# Minibinder design against an Arc-like DNA binding domain-containing protein

The starting design is a 63-residue minibinder with three helices, two of which lie against a mostly helical surface of the target, an Arc-like DNA binding domain-containing protein from Chloroflexota. All structures and outcomes here are computed predictions, untested by experiment.

Target sequence: MSVQVTLTLPDKLRERAQRWANLTHRELPEALTDMLEIVLTPAHTAPNLDKPISAMLDHEVLALSRLQMPHEQGQQMGELLVKQREGELEESERPELLALMQVYERLWIRQSEALAEAVRRGLREPLEP

Starting binder sequence: MTEEEYYQSMAAALERIPEKKTAEGRLDFFMGSPAISSLSPEEKRELRRRMRRYIRRRFPGQQ

Structure prediction before any mutation:
């Protein structure tokens, strides 16, 4: 069941949202919906509705353990994190960094679980301490 | 997940990062993530210390 909502966006917000939509290869309404879902759903409490890792084939577990953010998103997040660390992050860049961080956190959690499973199955060795 | 499992996951994630600044920024992200909230403050401090050592070893020649 879905609900339609009409929004009036200030020009600057529309421009930032459109840039995000372009970066993520989405149409503007879909990008806004993605942003809301990211902000409103804590990553660590999201239900795991995908196939349980325990049910995955060995090659699927290995692939998931190596899954990375799409290159452009990962590069963008890295640049923004450096800006944040150096005190150069602009106010207009904060929502974009937050969205990228939320996407990456979801991937990282799944990747971490898959890595632990691969080690349990003997598919790879643990990295040295 | 345990501290050791987080270390393994974080080290794997940093392995492909080519620059120290970027790795340090990513470490700041990891340490602020609610995903590690189950670790005690002492465990978080130790994890951060191990990860900083990992970064230093990976990018030699910078002090």

Binder helix 1 runs along the target from Trp108 past Ser112 and Ala116 to the loop at Pro126 and Leu127. Helix 2 covers the target's Met77, Leu81, Val82, Met101 and Tyr104, with salt bridges to Arg85 and Glu86 at the edge. The loop after it reaches the target's Glu105. Each step edits the parent sequence, meaning the best design so far, and is compared with it.

Step 1. The interaction made by the F30K variant is predicted to lose strength against the parent sequence. The binder's Phe30, in helix 2, rests on the target's Tyr104 and Trp108, while the lysine variant has no reliable placement. A charged amine is probably a poor substitute for a nonpolar ring against this aromatic pair. Phe30 stays.

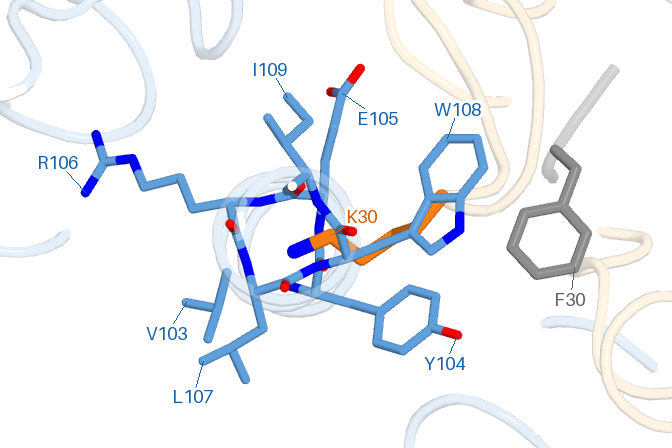
F30K laid onto the parent's pose near target Tyr104 and Trp108, with the old side chain in gray, the new one in orange and target residues in blue. The close-ups each come from a single predicted structure, whose polar contacts are dashed; a bond that most other predictions lack is treated as absent in the text.

Step 2. The R16P, R26L, F59Y mutant should bind the target more avidly than the parent sequence. In helix 2, Arg26 lies against the target's Met77 and Tyr104 and hydrogen bonds to the tyrosine. Leu26 gives up that bond and sits on Leu81 and Tyr104, a plausible match for a largely nonpolar patch. In the binder's first loop, Pro16 settles against the target's Gln68, which Arg16 only grazes. Neither residue at position 59 makes a lasting contact. The edits cannot be credited separately, and all three are carried forward.

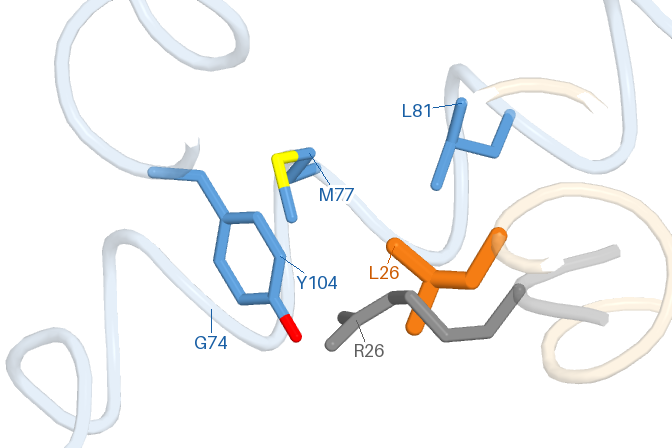
R26L beside target Met77, Leu81 and Tyr104.

Step 3. The S9Y variant's predicted affinity for the target drops sharply. Ser9, in binder helix 1, sits close against the target and hydrogen bonds to Trp108, Gln111 and Ser112. With tyrosine, the model cannot place the binder with confidence, which suggests there is too little room for a large ring. The edit is dropped.

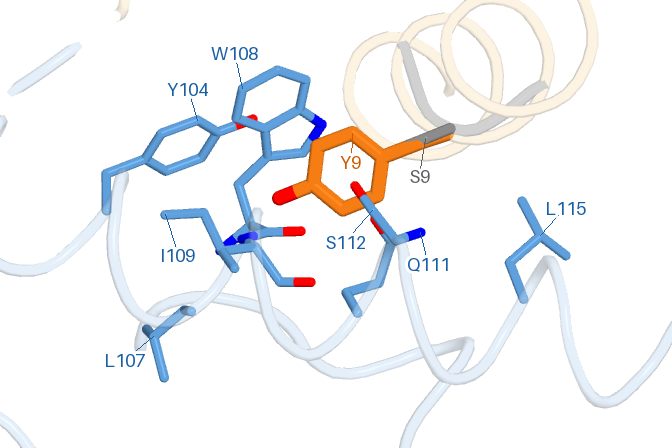
S9Y laid onto the parent's pose near target Trp108, Gln111 and Ser112.

Step 4. According to the prediction, F29P makes the binder much worse at holding the target. Phe29 reaches from helix 2 to the target's Met101, Tyr104 and Glu105, and the proline variant has no well-defined binding mode. Proline removes the broad ring and lacks the backbone NH that a helix needs, so both packing and fold may suffer. Phe29 is retained.

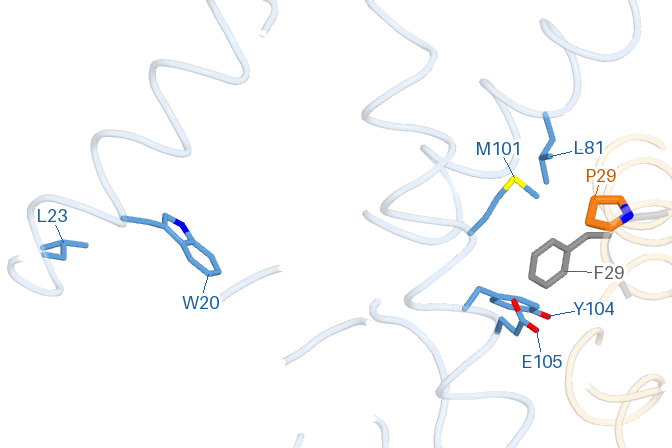
F29P beside target Leu81, Met101, Tyr104 and Glu105.

Step 5. When A11P is introduced into the parent sequence, modelled binding is greatly weakened. The binder's Ala11 only brushes the target's Leu127, yet the variant's position on the target becomes uncertain. With so little contact to lose, the likelier cause is that proline distorts helix 1 and displaces its neighbors. The parent sequence is unchanged.

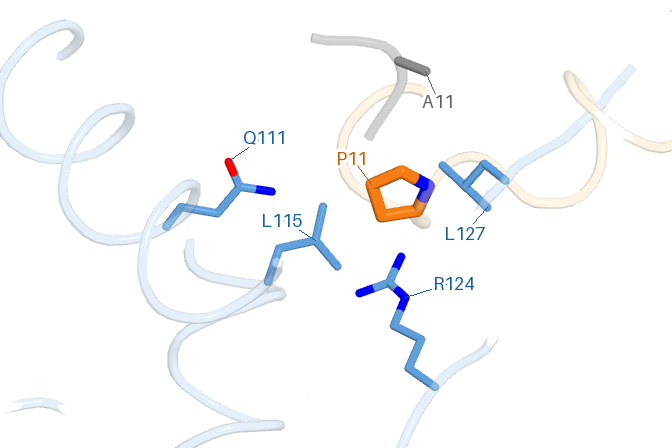
A11P laid onto the parent's pose near target Leu115 and Leu127.

Step 6. The interaction made by the A13V, D28R, K44L variant is predicted to lose much of the parent's strength. In the parent, Ala13 in helix 1 lies just within reach of the target's Tyr104, Trp108 and Gln111. Asp28 in helix 2 forms a salt bridge with the target's Arg85, and Lys44 in helix 3 has no regular partner on the target. The variant gives no dependable complex. Arg28 could repel Arg85 and the branched Val13 could crowd the interface, but neither effect is isolated. None of the edits is kept.

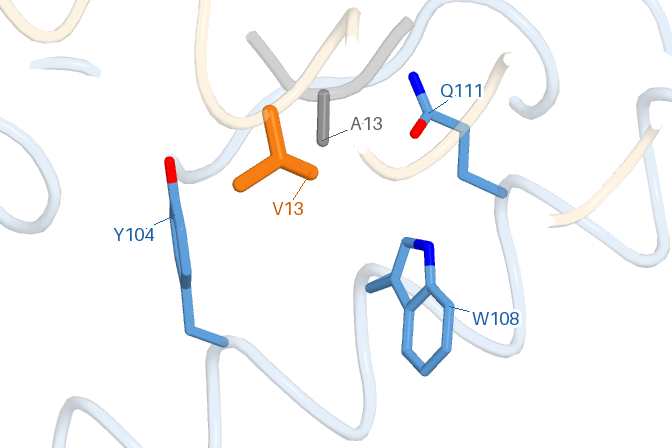
A13V beside target Tyr104, Trp108 and Gln111.

Step 7. The E5M mutant should bind the target far less avidly than the parent sequence. Glu5, in binder helix 1, lies on the target's Ala116 and pairs with Arg120. Methionine is similar in length but uncharged, and the variant cannot be placed reliably. The salt bridge therefore seems to matter more than nonpolar contact here. Glu5 stays.

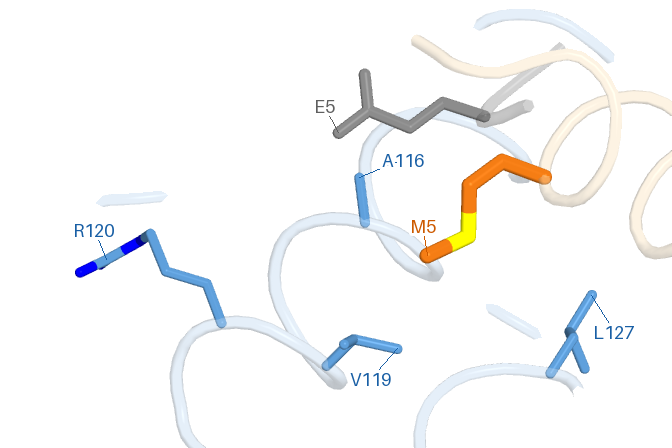
E5M beside target Ala116 and Arg120.

Step 8. The E5K, R57N variant's computed affinity for the target decreases steeply. Lys5 puts a positive charge where Glu5 pairs with the target's Arg120, while Asn57 replaces a helix 3 arginine that only skims the target's Pro129. No convincing bound arrangement emerges. Losing the acid could be enough, given step 7, although R57N may contribute. Both edits are discarded.

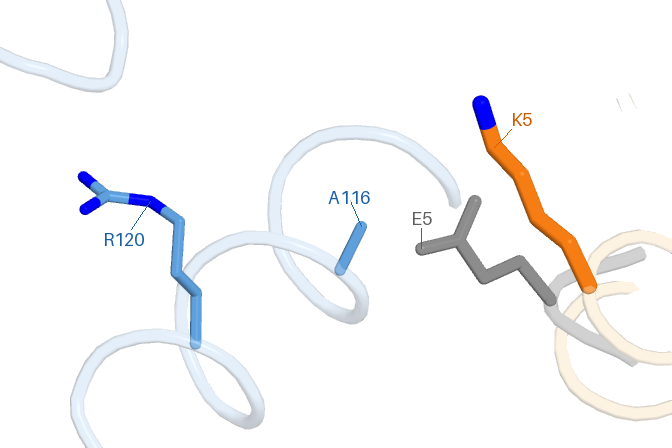
E5K beside target Ala116 and Arg120.

Step 9. According to the prediction, A12V with L26I makes the binder worse at holding the target. In helix 1, Val12 presses on the target's Gln111 and Leu115, which alanine only approaches. Ile26 keeps leucine's contacts with Leu81 and Tyr104 and adds Met77. The target's Tyr104 gains a backbone hydrogen bond from the binder's Ala13 but loses contact with Phe29. That loss may outweigh the gains, and both new residues are beta-branched, which helices tend to disfavor. Neither edit is kept.

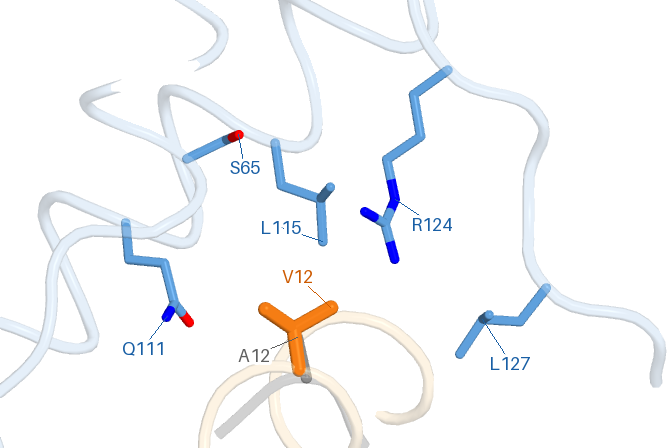
A12V beside target Gln111 and Leu115.

Step 10. When F30L is introduced into the parent sequence, predicted binding is improved. Leu30 sits on the target's Tyr104 and Trp108 just as phenylalanine does, and the binder's Ser9 and Ile36 now also close against Trp108. A smaller side chain that is still hydrophobic apparently lets its neighbors gather around the tryptophan. This variant becomes the parent sequence.

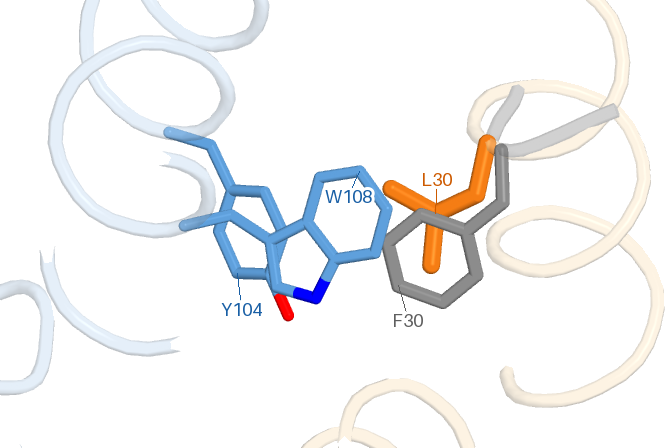
F30L beside target Tyr104 and Trp108.

Step 11. The interaction made by the P16L variant is computed to be far weaker than the parent's. The binder's Pro16 has only a glancing contact with the target's Gln68 in the current model, yet the leucine variant has no trustworthy placement. The contacts do not explain this, though proline may hold the loop between helices 1 and 2 in a useful shape. Pro16 stays.

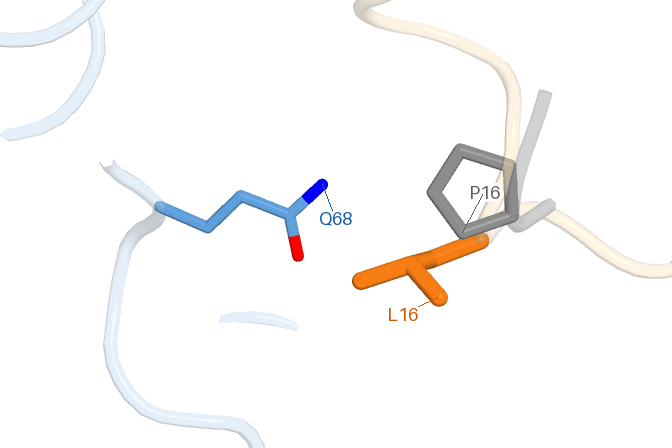
P16L laid onto the parent's pose near target Gln68.

Step 12. The Q8N, L30A mutant should bind the target much less avidly than the parent sequence. Gln8, in helix 1, lies along the target's Pro126 and Leu127 and hydrogen bonds to the Leu127 backbone, while Leu30 covers Tyr104 and Trp108. With both side chains shortened, the binding mode is unresolved. Asparagine may fall short of the backbone and alanine may leave a gap, but their shares are unknown. Both edits are dropped.

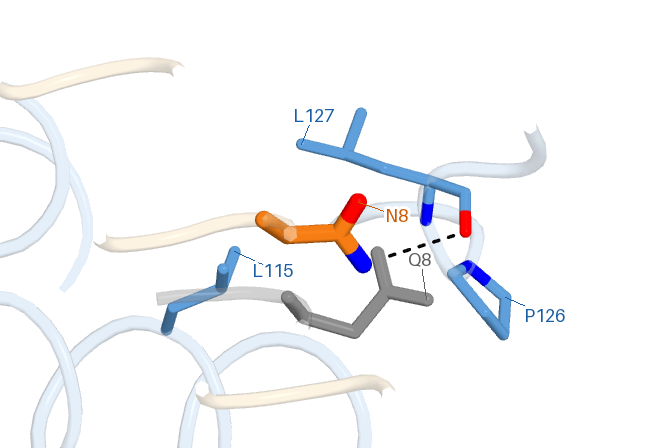
Q8N beside target Pro126 and Leu127.

Step 13. The L30F, Y59F variant's modelled affinity for the target decreases. Phe30 still meets the target's Tyr104 and Trp108, but the binder's Ser9 and Ile36 no longer lie against Trp108. Position 59, in the binder's tail, has no stable contact with or without its hydroxyl. This mirrors step 10, so position 30 is the likely cause. Leu30 and Tyr59 remain.

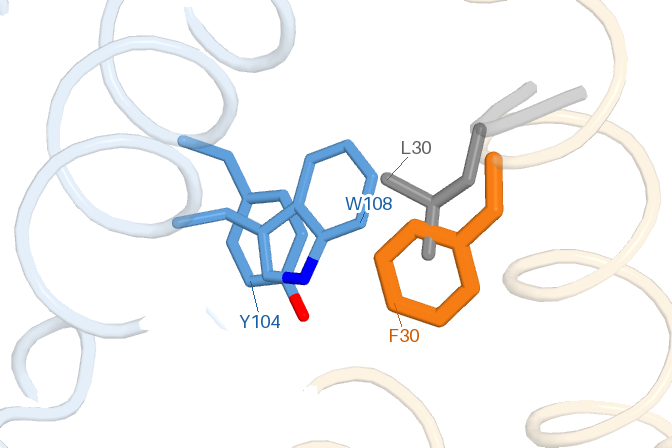
L30F beside target Tyr104 and Trp108.

Step 14. According to the prediction, G25A makes the binder better at holding the target. Gly25, in helix 2, hardly reaches the target's Leu81 and Arg85. The methyl of Ala25 nestles against Leu81 and Val82, while the binder's Leu26 lets go of Leu81. Alanine probably fills a small hydrophobic gap, and it also favors a helix more than glycine does. G25A joins the parent sequence.

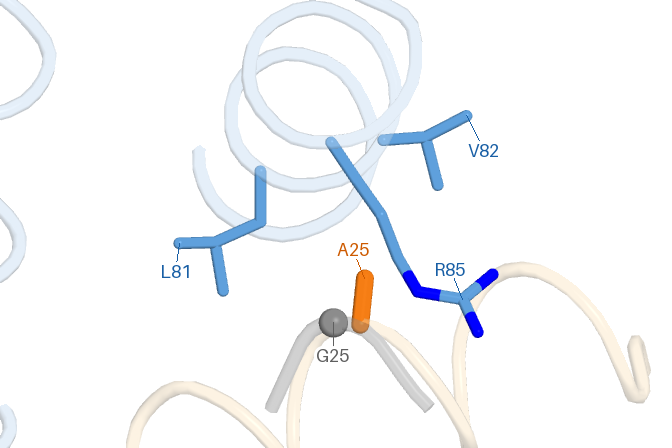
G25A beside target Leu81, Val82 and Arg85.

Step 15. When K21D and D28A are introduced into the parent sequence, binding is expected to weaken greatly. Both edits are in helix 2. Lys21 rests on the target's Val82 and pairs with Glu86, whereas Asp21 only brushes Arg85. Ala28 cannot replace the salt bridge from Asp28 to Arg85. The binder's Ala13 and Leu26 gain contacts, but Met1, Thr22 and Ala25 lose their hold on the target's Glu113, Gly78 and Val82, respectively. The missing charge pairs may loosen this edge of the interface, though neither edit can be blamed alone. Neither is carried forward.

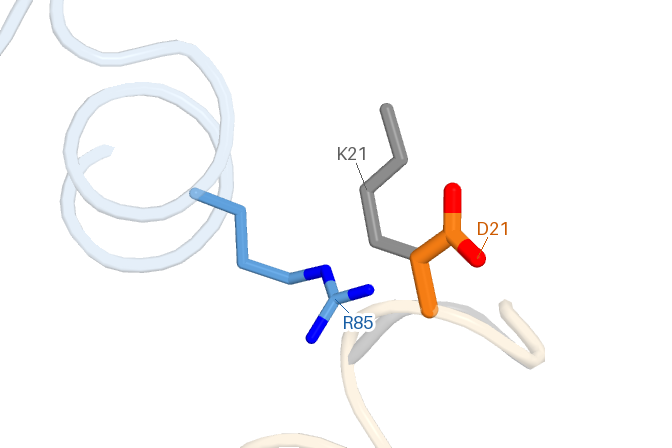
K21D near target Arg85, with the parent binder laid onto the variant's pose.

Step 16. The interaction made by the E5R variant is predicted to lose strength against the parent sequence. Arg5 still lies on the target's Ala116 but cannot pair with Arg120. The binder's Ser9 gains a backbone hydrogen bond to Trp108, while Met1 leaves Ser112 and Glu113, and Tyr6 leaves Trp108. The penalty is milder than with methionine, so the shared problem seems to be the missing acid more than charge repulsion. Glu5 is retained.

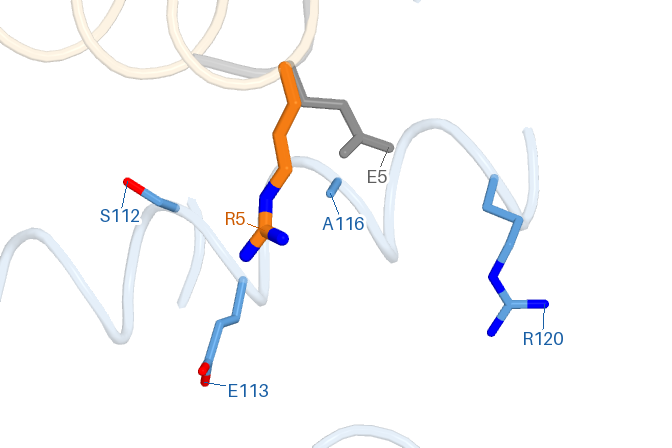
E5R beside target Ala116 and Arg120.

Step 17. The F29N mutant should bind the target far less avidly than the parent sequence. Asn29 still touches the target's Leu81 and Met101 but loses phenylalanine's contact with Tyr104. New contacts from the binder's Ala25 to Arg85 and Leu26 to Leu81 do not compensate. Together with step 4, this suggests that the site needs a large nonpolar side chain. Phe29 stays.

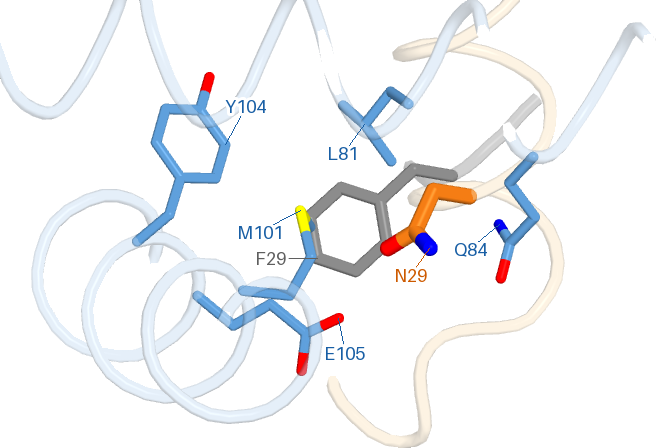
F29N beside target Leu81, Met101 and Tyr104.

Step 18. The S9G, A11V variant's predicted affinity for the target increases. In helix 1, Gly9 gives up serine's packing and hydrogen bonds at the target's Trp108 and Ser112, and bonds to Trp108 through its backbone. Val11 lies against the target's Leu127 and Glu128, where alanine only grazes Leu127. Helix 3 also engages Glu128, through packing by Tyr54 and a salt bridge from Arg57. Glycine may allow a closer approach while valine extends the interface, but the gain belongs to the pair. Both edits are kept.

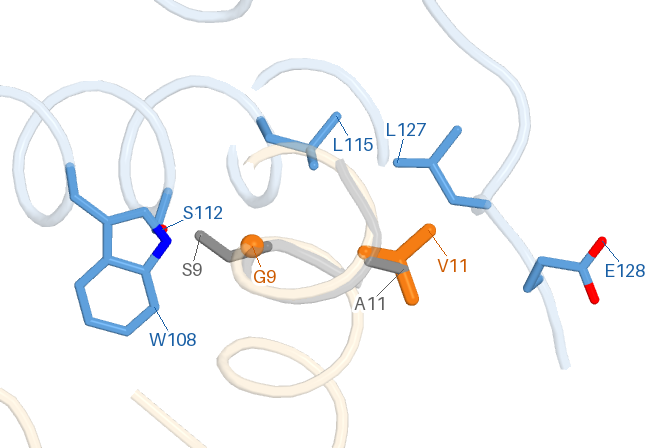
S9G and A11V beside target Trp108, Ser112, Leu127 and Glu128.

The best design overall is the step 18 variant, which carries S9G, A11V, R16P, G25A, R26L, F30L and F59Y. It is predicted to bind far better than the starting design, with a confidently modelled interface.

Final binder sequence: MTEEEYYQGMVAALEPIPEKKTAEALLDFLMGSPAISSLSPEEKRELRRRMRRYIRRRYPGQQ

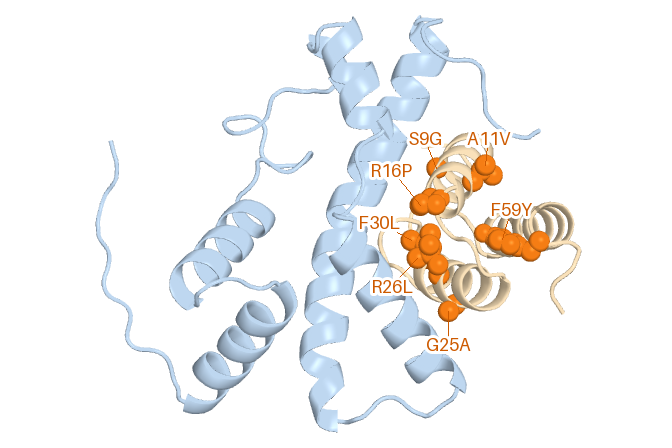
The final complex, with the target in pale blue, the binder in pale orange and side chains that differ from the start as orange spheres.

The predictions favor a binder that covers the target's Leu81, Met101, Tyr104 and Trp108 with well-fitted nonpolar side chains. That means a large ring at binder position 29, leucine in preference to phenylalanine at 30, and alanine over glycine at 25. Leu26, adopted alongside other edits, adds to this cover. Along helix 1, the predictions favor an acid at 5 facing the target's Arg120 and a very small residue at 9. The best design also has Gln8 reaching the target's Leu127 backbone, and Val11, Tyr54 and Arg57 gathered around Glu128.

Proline is favored over leucine in the loop at 16, but is best avoided within the helices at 11 and 29. The models also argue against bulk at 9, asparagine at 29, lysine at 30 and loss of the acid at 5. Changing Lys21 and Asp28 together is predicted to be costly, although in the final model it is the binder's Glu24 that pairs with the target's Arg85.